# Fitting a nanobody to a head-tail joining protein

Target, the head-tail joining protein of *Endozoicomonas gorgoniicola*: MQDELNDLHQQVLATFGQPVSITQDNYSFETTGIISRELAATGFNDNVLQPVTVISLDRTLSVKRGCLIESGGQRWVIDRPLKDDGHLIVWNLHEDRS

Starting nanobody: EVQLLESGGGLVQPGGSLRLSCAASGRTSIISIMAWFRQAPGKERELVSEIHPFGDTNYADSVKGRFTISRDNSKNTLYLQMNSLKPEDTAVYYCNAITILPFRRSHYWGQGTLVTVSS

A model of the two together, with the target as the first chain:
Amino acid sequence: MQDELNDLHQQVLATFGQPVSITQDNYSFETTGIISRELAATGFNDNVLQPVTVISLDRTLSVKRGCLIESGGQRWVIDRPLKDDGHLIVWNLHEDRS
Amino acid sequence: EVQLLESGGGLVQPGGSLRLSCAASGRTSIISIMAWFRQAPGKERELVSEIHPFGDTNYADSVKGRFTISRDNSKNTLYLQMNSLKPEDTAVYYCNAITILPFRRSHYWGQGTLVTVSS
């Protein structure tokens, strides 16, 4: 059962994912992520949903707030996790300040 | 597409120390998790320690406090510092690298380096 769920999550990444580069502290590596826009509550009012950019990443990567995401010429910074299903973590992204 | 080569194994007395190295070459930009495994004769290969891309580590209970995993990104080299070695640490030690690309996770393995701890 766990192997079947892991296979399904790898198929989702293969189907919907795009190449991304993840960087922290001058170390970069390339992997697959699903970048999308989703509705999420803003910080002070759970009844107000706003579109936010998110990335779904393999949970075992252990990324952290502040990691830089690059893909397709665009840059973002990983913020807080929004969802974790035990295989993929969906992270909120902010546009890079540069 | 990723090649791994271990070194640093040898014969050491109980209580001694060794430092294992694993040089990664080829397409190293796709490596996410690296790990050390070991296999003693007649036993299954077991995880010793792993290091995640941004420095988080895990250790098998049997080696906690004695072994330290680290990675030098400028040299694409994984290390395992082994202190306070015991005879039960005797095994072939294997370097492992994991990639997570669009189609599947892949594991790459080195050839292994033998560590013998005996009085």

The site comprised target strands bearing Ile22, Tyr27, Phe29, Thr32 and Asp58, bordered by helical residues including Gln10, Leu13, Thr60 and Leu61. Numbering is sequential along each chain and follows no antibody scheme. All structures and outcomes were computed, with none checked by experiment.

Each step mutated the working design, the best so far. The starting nanobody could not be placed reliably on the target.

## The three binding loops

Step 1 changed isoleucine 100 to threonine in CDR3. Predicted binding held about level, so the starting design stayed. Neither version had a dependable placement from which to read contacts.

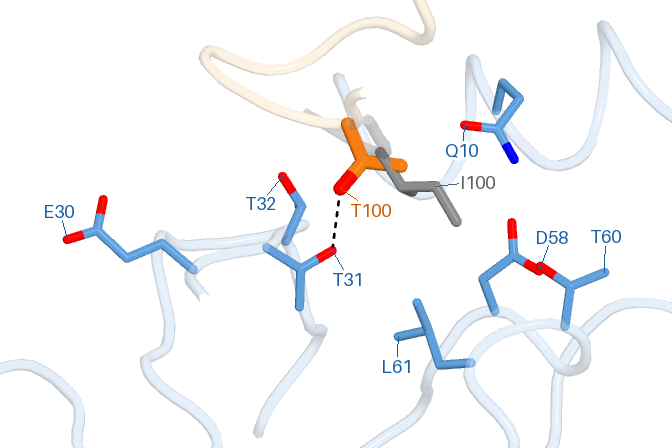
Isoleucine 100 to threonine near target Thr32 and Asp58, with the old side chain gray, the new orange and the target blue. Only one of the repeated predictions is pictured each time, with dashes for its possible hydrogen bonds; the description keeps to bonds found in a majority of the models.

Step 2 combined isoleucine 30 to leucine, histidine 52 to arginine and arginine 104 to phenylalanine, one per loop. Modeling suggested that the binder lost affinity. Its position remained uncertain, leaving the loss unexplained.

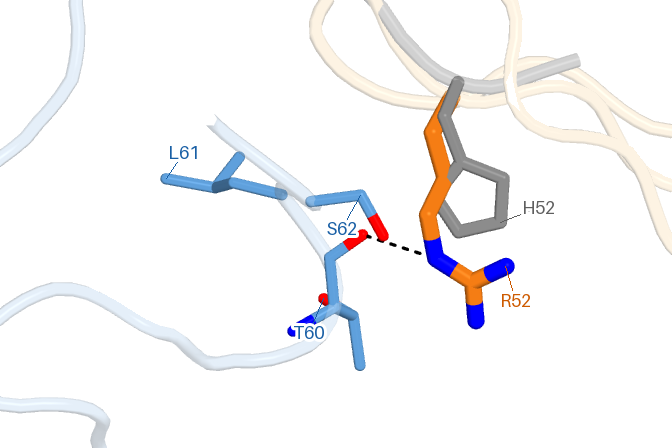
Histidine 52 to arginine beside target Thr60, Leu61 and Ser62.

Step 3 evaluated serine 29 to phenylalanine in CDR1 and phenylalanine 54 to tyrosine in CDR2, which together hurt predicted binding. No trustworthy interface emerged.

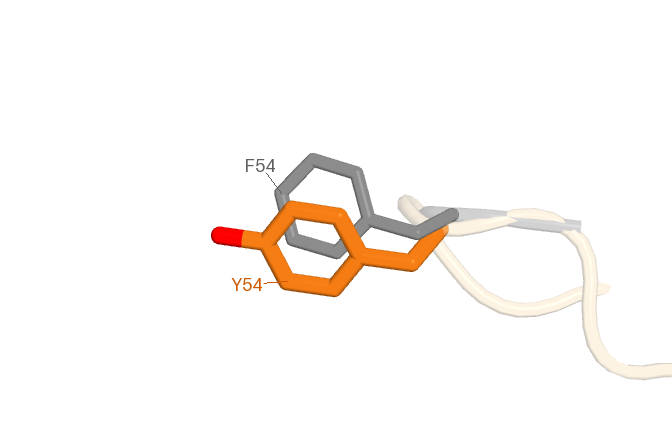
Phenylalanine 54 to tyrosine, with the old binder overlaid on the new pose.

Introducing arginine 27 to leucine and serine 29 to asparagine into CDR1, in step 4, was predicted to lower binding. Again the complex was too uncertain to interpret.

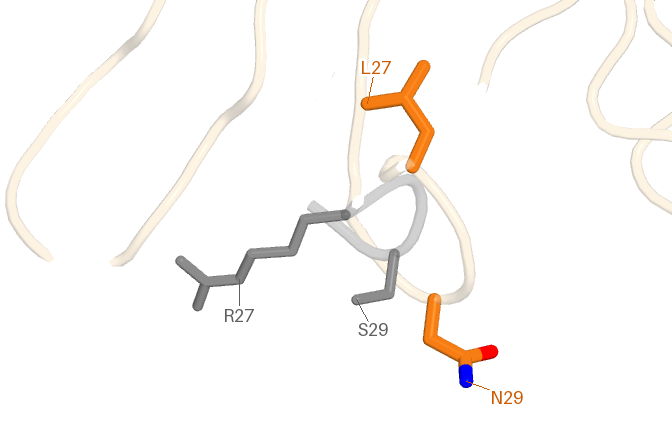
Arginine 27 to leucine and serine 29 to asparagine, with the old binder overlaid on the new pose.

In step 5, serine 29 to arginine and histidine 52 to lysine produced a large gain in predicted binding, and both were carried forward. The nanobody now had a defined position. Its Arg29 made a backbone-to-backbone hydrogen bond with target Glu30, while its Lys52 hydrogen-bonded to target Ser62 and the Thr60 backbone. These may have anchored two loops at once, though neither mutation could be credited alone.

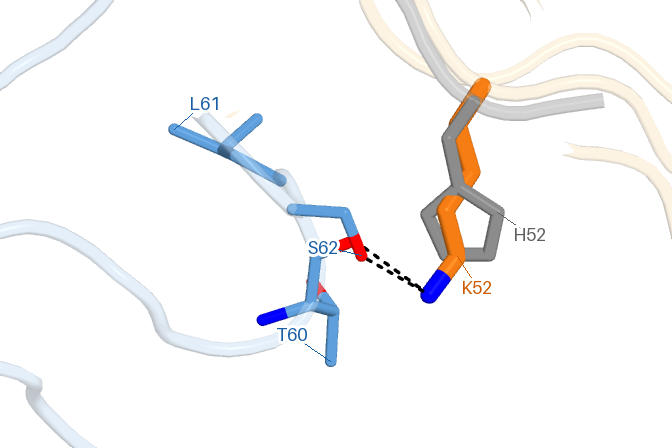
Histidine 52 to lysine beside target Thr60, Leu61 and Ser62.

## Around target Asp58 and Thr60

Step 6 changed arginine 105 to lysine in CDR3, where the arginine formed a salt bridge with target Asp58 and a hydrogen bond with Thr60. With lysine in place, predicted binding fell. It kept the bridge and lay against target Gln10 but lost the Thr60 bond, perhaps because a single amine spans two partners less easily than a guanidinium group.

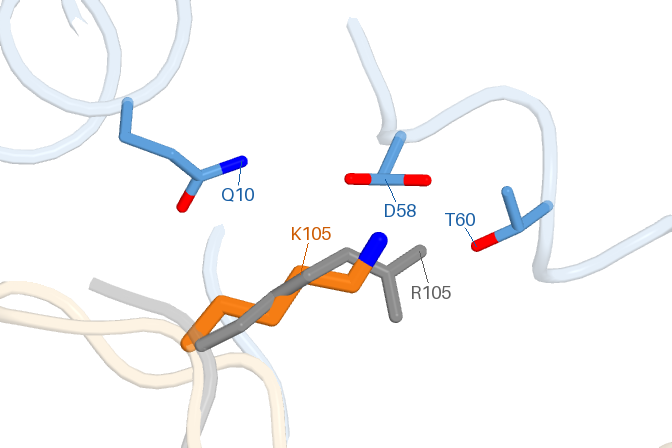
Arginine 105 to lysine among target Gln10, Asp58 and Thr60.

Step 7 combined serine 32 to proline, isoleucine 33 to leucine and isoleucine 100 to glycine. The first two had touched target Phe29 and Thr60, respectively. Binder Ile100 had rested against target Asp58 and Leu61, its backbone bonded to Thr31 and Thr32. Predicted binding worsened sharply, and the placement became unreliable. Proline restricts a backbone and glycine loosens it, so either could have disturbed the loops.

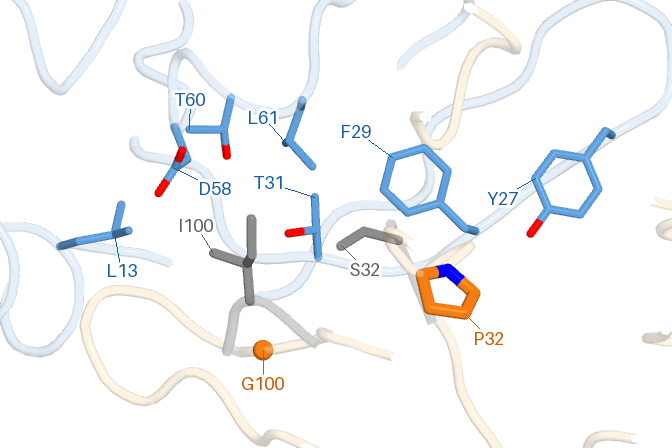
Isoleucine 100 to glycine and serine 32 to proline, overlaid on the earlier pose near target Phe29, Asp58 and Leu61.

Step 8 made serine 32 to threonine, aspartate 56 to glycine and arginine 105 to lysine. The serine had touched target Phe29, the aspartate had paired with Lys64, and the arginine had engaged Asp58 and Thr60. The modeled binder lost affinity. Its Thr32 additionally reached target Leu61, but the Lys64 salt bridge disappeared, as did hydrogen bonds to target Thr60 from binder positions 52 and 105. Those polar losses probably outweighed the added packing.

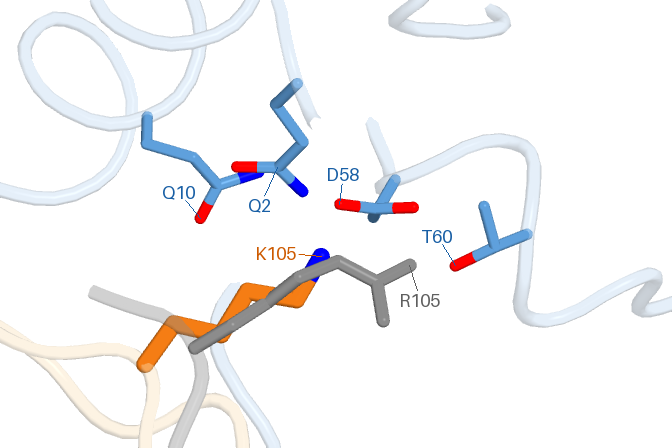
Arginine 105 to lysine near target Gln10, Asp58 and Thr60.

## CDR3 and the strand around target Thr32

Step 9 evaluated isoleucine 100 to methionine, at the residue lying between target Thr31, Thr32, Asp58 and Leu61. The mutation helped predicted binding and was kept. Methionine still met target Asp58 and Leu61, with a backbone bond to Thr32 but none to Thr31. Its flexibility may have eased the fit, but the contacts did not explain the gain.

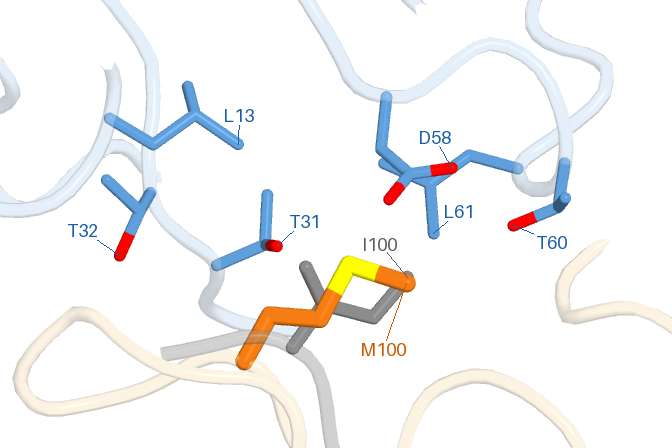
Isoleucine 100 to methionine among target Thr32, Asp58 and Leu61.

Step 10 introduced proline 102 to lysine, where proline only grazed target Thr32. This was predicted to leave binding essentially intact, and it was not adopted. The backbone bond to target Thr32 passed from binder Met100 to Lys102, while Met100 bonded to target Thr31 instead. Gains and losses elsewhere apparently canceled.

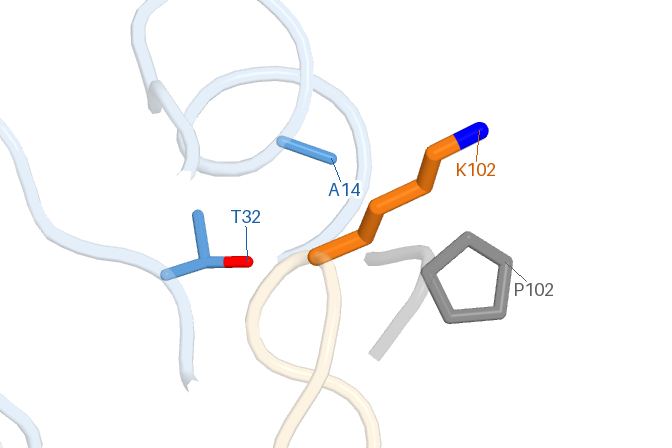
Proline 102 to lysine near target Ala14 and Thr32, with the old binder overlaid on the new pose.

Step 11 paired proline 53 to leucine with arginine 105 to glutamine. The proline had leaned on target Phe29, and the arginine had engaged Gln10, Asp58 and Thr60. The pair produced a large loss in computed binding. No reliable placement remained, possibly owing to a reshaped CDR2, the missing charge, or both.

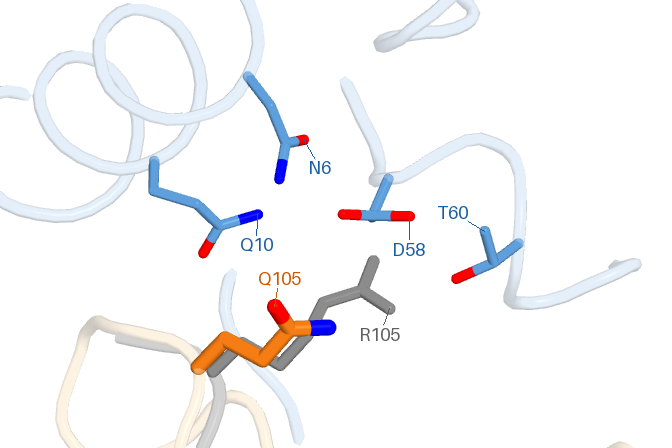
Arginine 105 to glutamine near target Gln10, Asp58 and Thr60.

Step 12 changed leucine 101 to phenylalanine, where leucine touched target Pro19, Glu30, Thr31 and Thr32. With the ring in place, predicted binding fell. Only the Pro19 and Thr31 contacts survived, suggesting that a flat ring followed this surface less well.

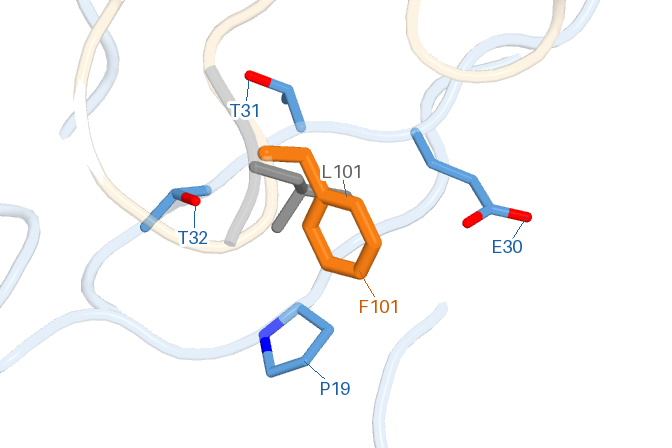
Leucine 101 to phenylalanine against target Pro19, Glu30, Thr31 and Thr32.

## The patch around target Phe29 and the CDR3 flank

Step 13 tried phenylalanine 54 to tryptophan. The phenylalanine sat among target Ile22, Thr23, Gln24, Tyr27, Phe29 and Cys67. Predicted binding worsened greatly. Tryptophan reached target Val63 and hydrogen-bonded to the Gln24 backbone, but gave up Thr23 and Tyr27. The larger ring probably fitted too poorly for a new bond to compensate.

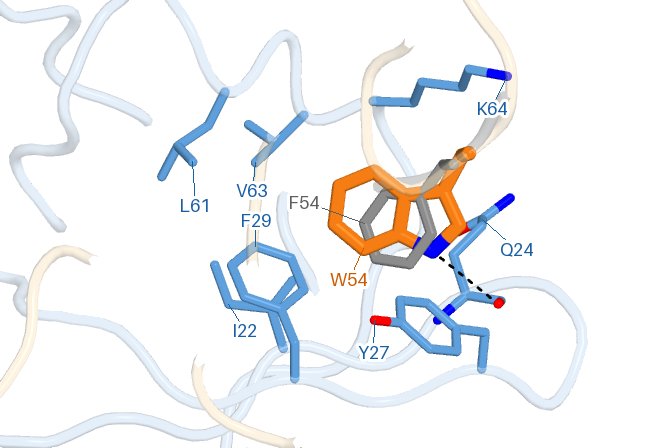
Phenylalanine 54 to tryptophan among target Ile22, Gln24, Tyr27 and Phe29.

Step 14 changed arginine 104 to lysine, at a residue that merely brushed target Gln10 and Gln11. Modeling suggested that the binder retained its affinity, and the working design stood. Lysine just skimmed target Gln10, as befitted a peripheral position.

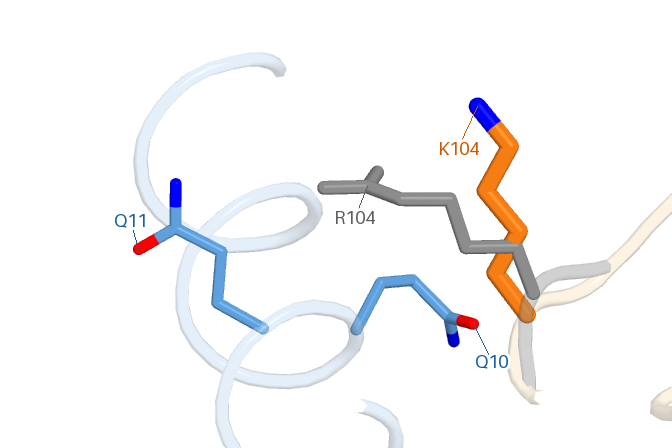
Arginine 104 to lysine beside target Gln10 and Gln11.

Step 15 evaluated isoleucine 31 to leucine, phenylalanine 54 to valine and arginine 105 to valine. The isoleucine had lightly touched target Tyr27 and Phe29, the phenylalanine had covered that patch, and the arginine had bridged to Asp58. Together the mutations badly hurt predicted binding, and the pose became uncertain. Losing both ring and charge seemed the likeliest cause.

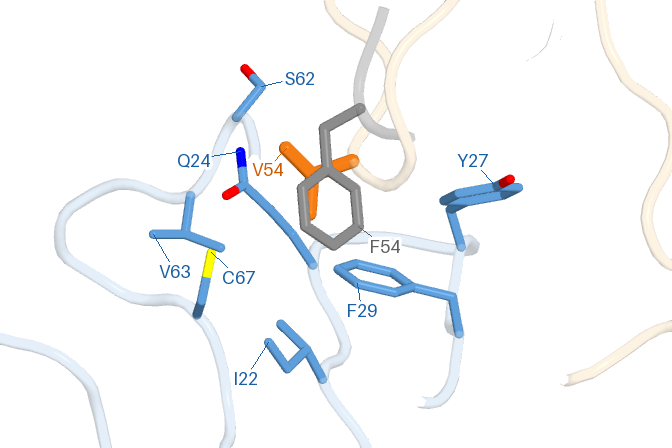
Phenylalanine 54 to valine among target Ile22, Tyr27, Phe29 and Cys67.

Step 16 introduced arginine 29 to glutamine and arginine 105 to proline, replacing partners of target Glu30 and of Gln10, Asp58 and Thr60, respectively. This was predicted to lower binding steeply. Glutamine kept the backbone bond to target Glu30, whereas proline made no lasting contact. That pointed toward position 105 without isolating it.

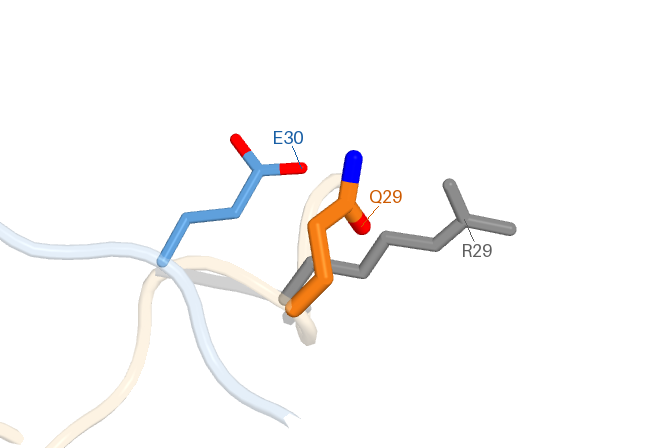
Arginine 29 to glutamine beside target Glu30.

In step 17, serine 32 to phenylalanine replaced a small residue lying against target Phe29 and produced a large loss in modeled binding. The ring touched target Phe29, Thr60 and Leu61, but binder Ile33 and Lys52 lost their packing against Thr60, and Lys52 also against target Ser62. The added bulk probably pushed these neighbors away.

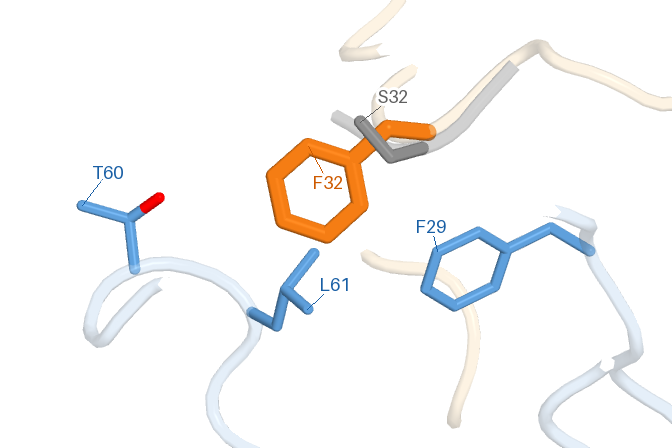
Serine 32 to phenylalanine against target Phe29, Thr60 and Leu61.

Step 18 combined phenylalanine 54 to valine, on the target's Phe29 patch, with leucine 101 to aspartate, against target Pro19 and Glu30 through Thr32. With both in place, predicted binding fell sharply, and no dependable pose remained. Two hydrophobic contacts were presumably weakened, and target Glu30 may have repelled the aspartate.

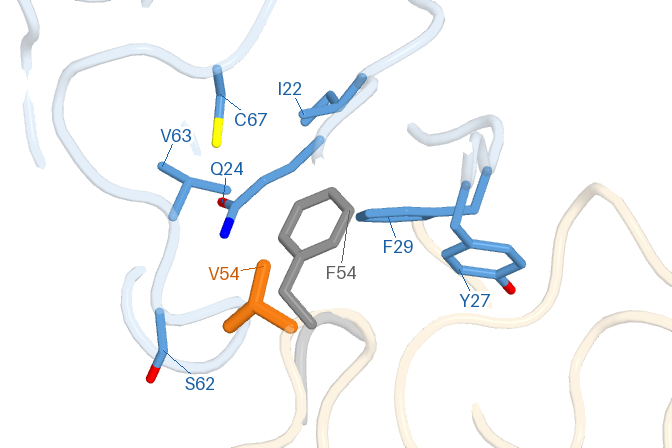
Phenylalanine 54 to valine, overlaid on the earlier pose near target Ile22, Tyr27 and Phe29.

Step 19 combined methionine 100 to isoleucine, proline 102 to lysine and arginine 105 to lysine. The methionine had contacted target Thr32, Asp58 and Leu61, the proline had grazed Thr32, and the arginine had held Gln10, Asp58 and Thr60. Predicted binding improved, and all three were kept. The backbones of binder Ile100 and Lys102 bonded to target Thr31 and Thr32, respectively. Lys102 also met target Ala14, and binder Phe103 gained target Leu13, while Lys105 lay against target Thr60 without a salt bridge.

This design differed from the step 6 variant only by Lys102. That lysine therefore helped here despite being neutral in step 10, perhaps because the loop settled differently alongside Ile100 and Lys105.

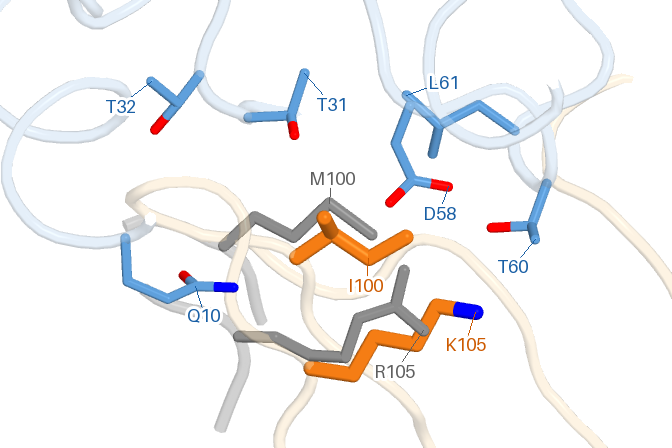
Methionine 100 to isoleucine and arginine 105 to lysine near target Thr31, Asp58, Thr60 and Leu61.

## The whole interface

The best design came from step 19: EVQLLESGGGLVQPGGSLRLSCAASGRTRIISIMAWFRQAPGKERELVSEIKPFGDTNYADSVKGRFTISRDNSKNTLYLQMNSLKPEDTAVYYCNAITILKFRKSHYWGQGTLVTVSS

It carried serine 29 to arginine, histidine 52 to lysine, proline 102 to lysine and arginine 105 to lysine. Its predicted binding was far better than at the start, with moderate confidence in the interface.

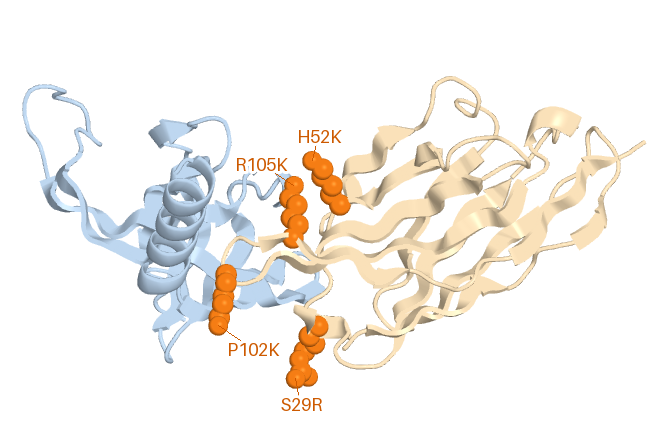
The final complex, with the target pale blue, the binder pale orange and side chains differing from the start as orange spheres.

The predictions favored two aromatic anchors: binder Phe54 among target Ile22, Tyr27, Phe29 and Cys67, and binder Phe103, never varied, against target Leu13, Ile34 and Leu88. Backbone hydrogen bonds from binder positions 29, 100 and 102 tied the loops to the target strand from Glu30 to Thr32.

On the binder, they also favored Arg29 together with Lys52, the former ultimately forming a salt bridge with target Glu30 and the latter bonding to target Thr60 and Ser62. Position 32 suited a small residue, 100 isoleucine or methionine, and 101 leucine. Position 105 suited a long, positive side chain, either arginine or, alongside Ile100 and Lys102, lysine.

They disfavored larger aromatic replacements at binder positions 32, 54 and 101, even when these made new contacts, and every combination that removed the ring at 54 or the charge at 105.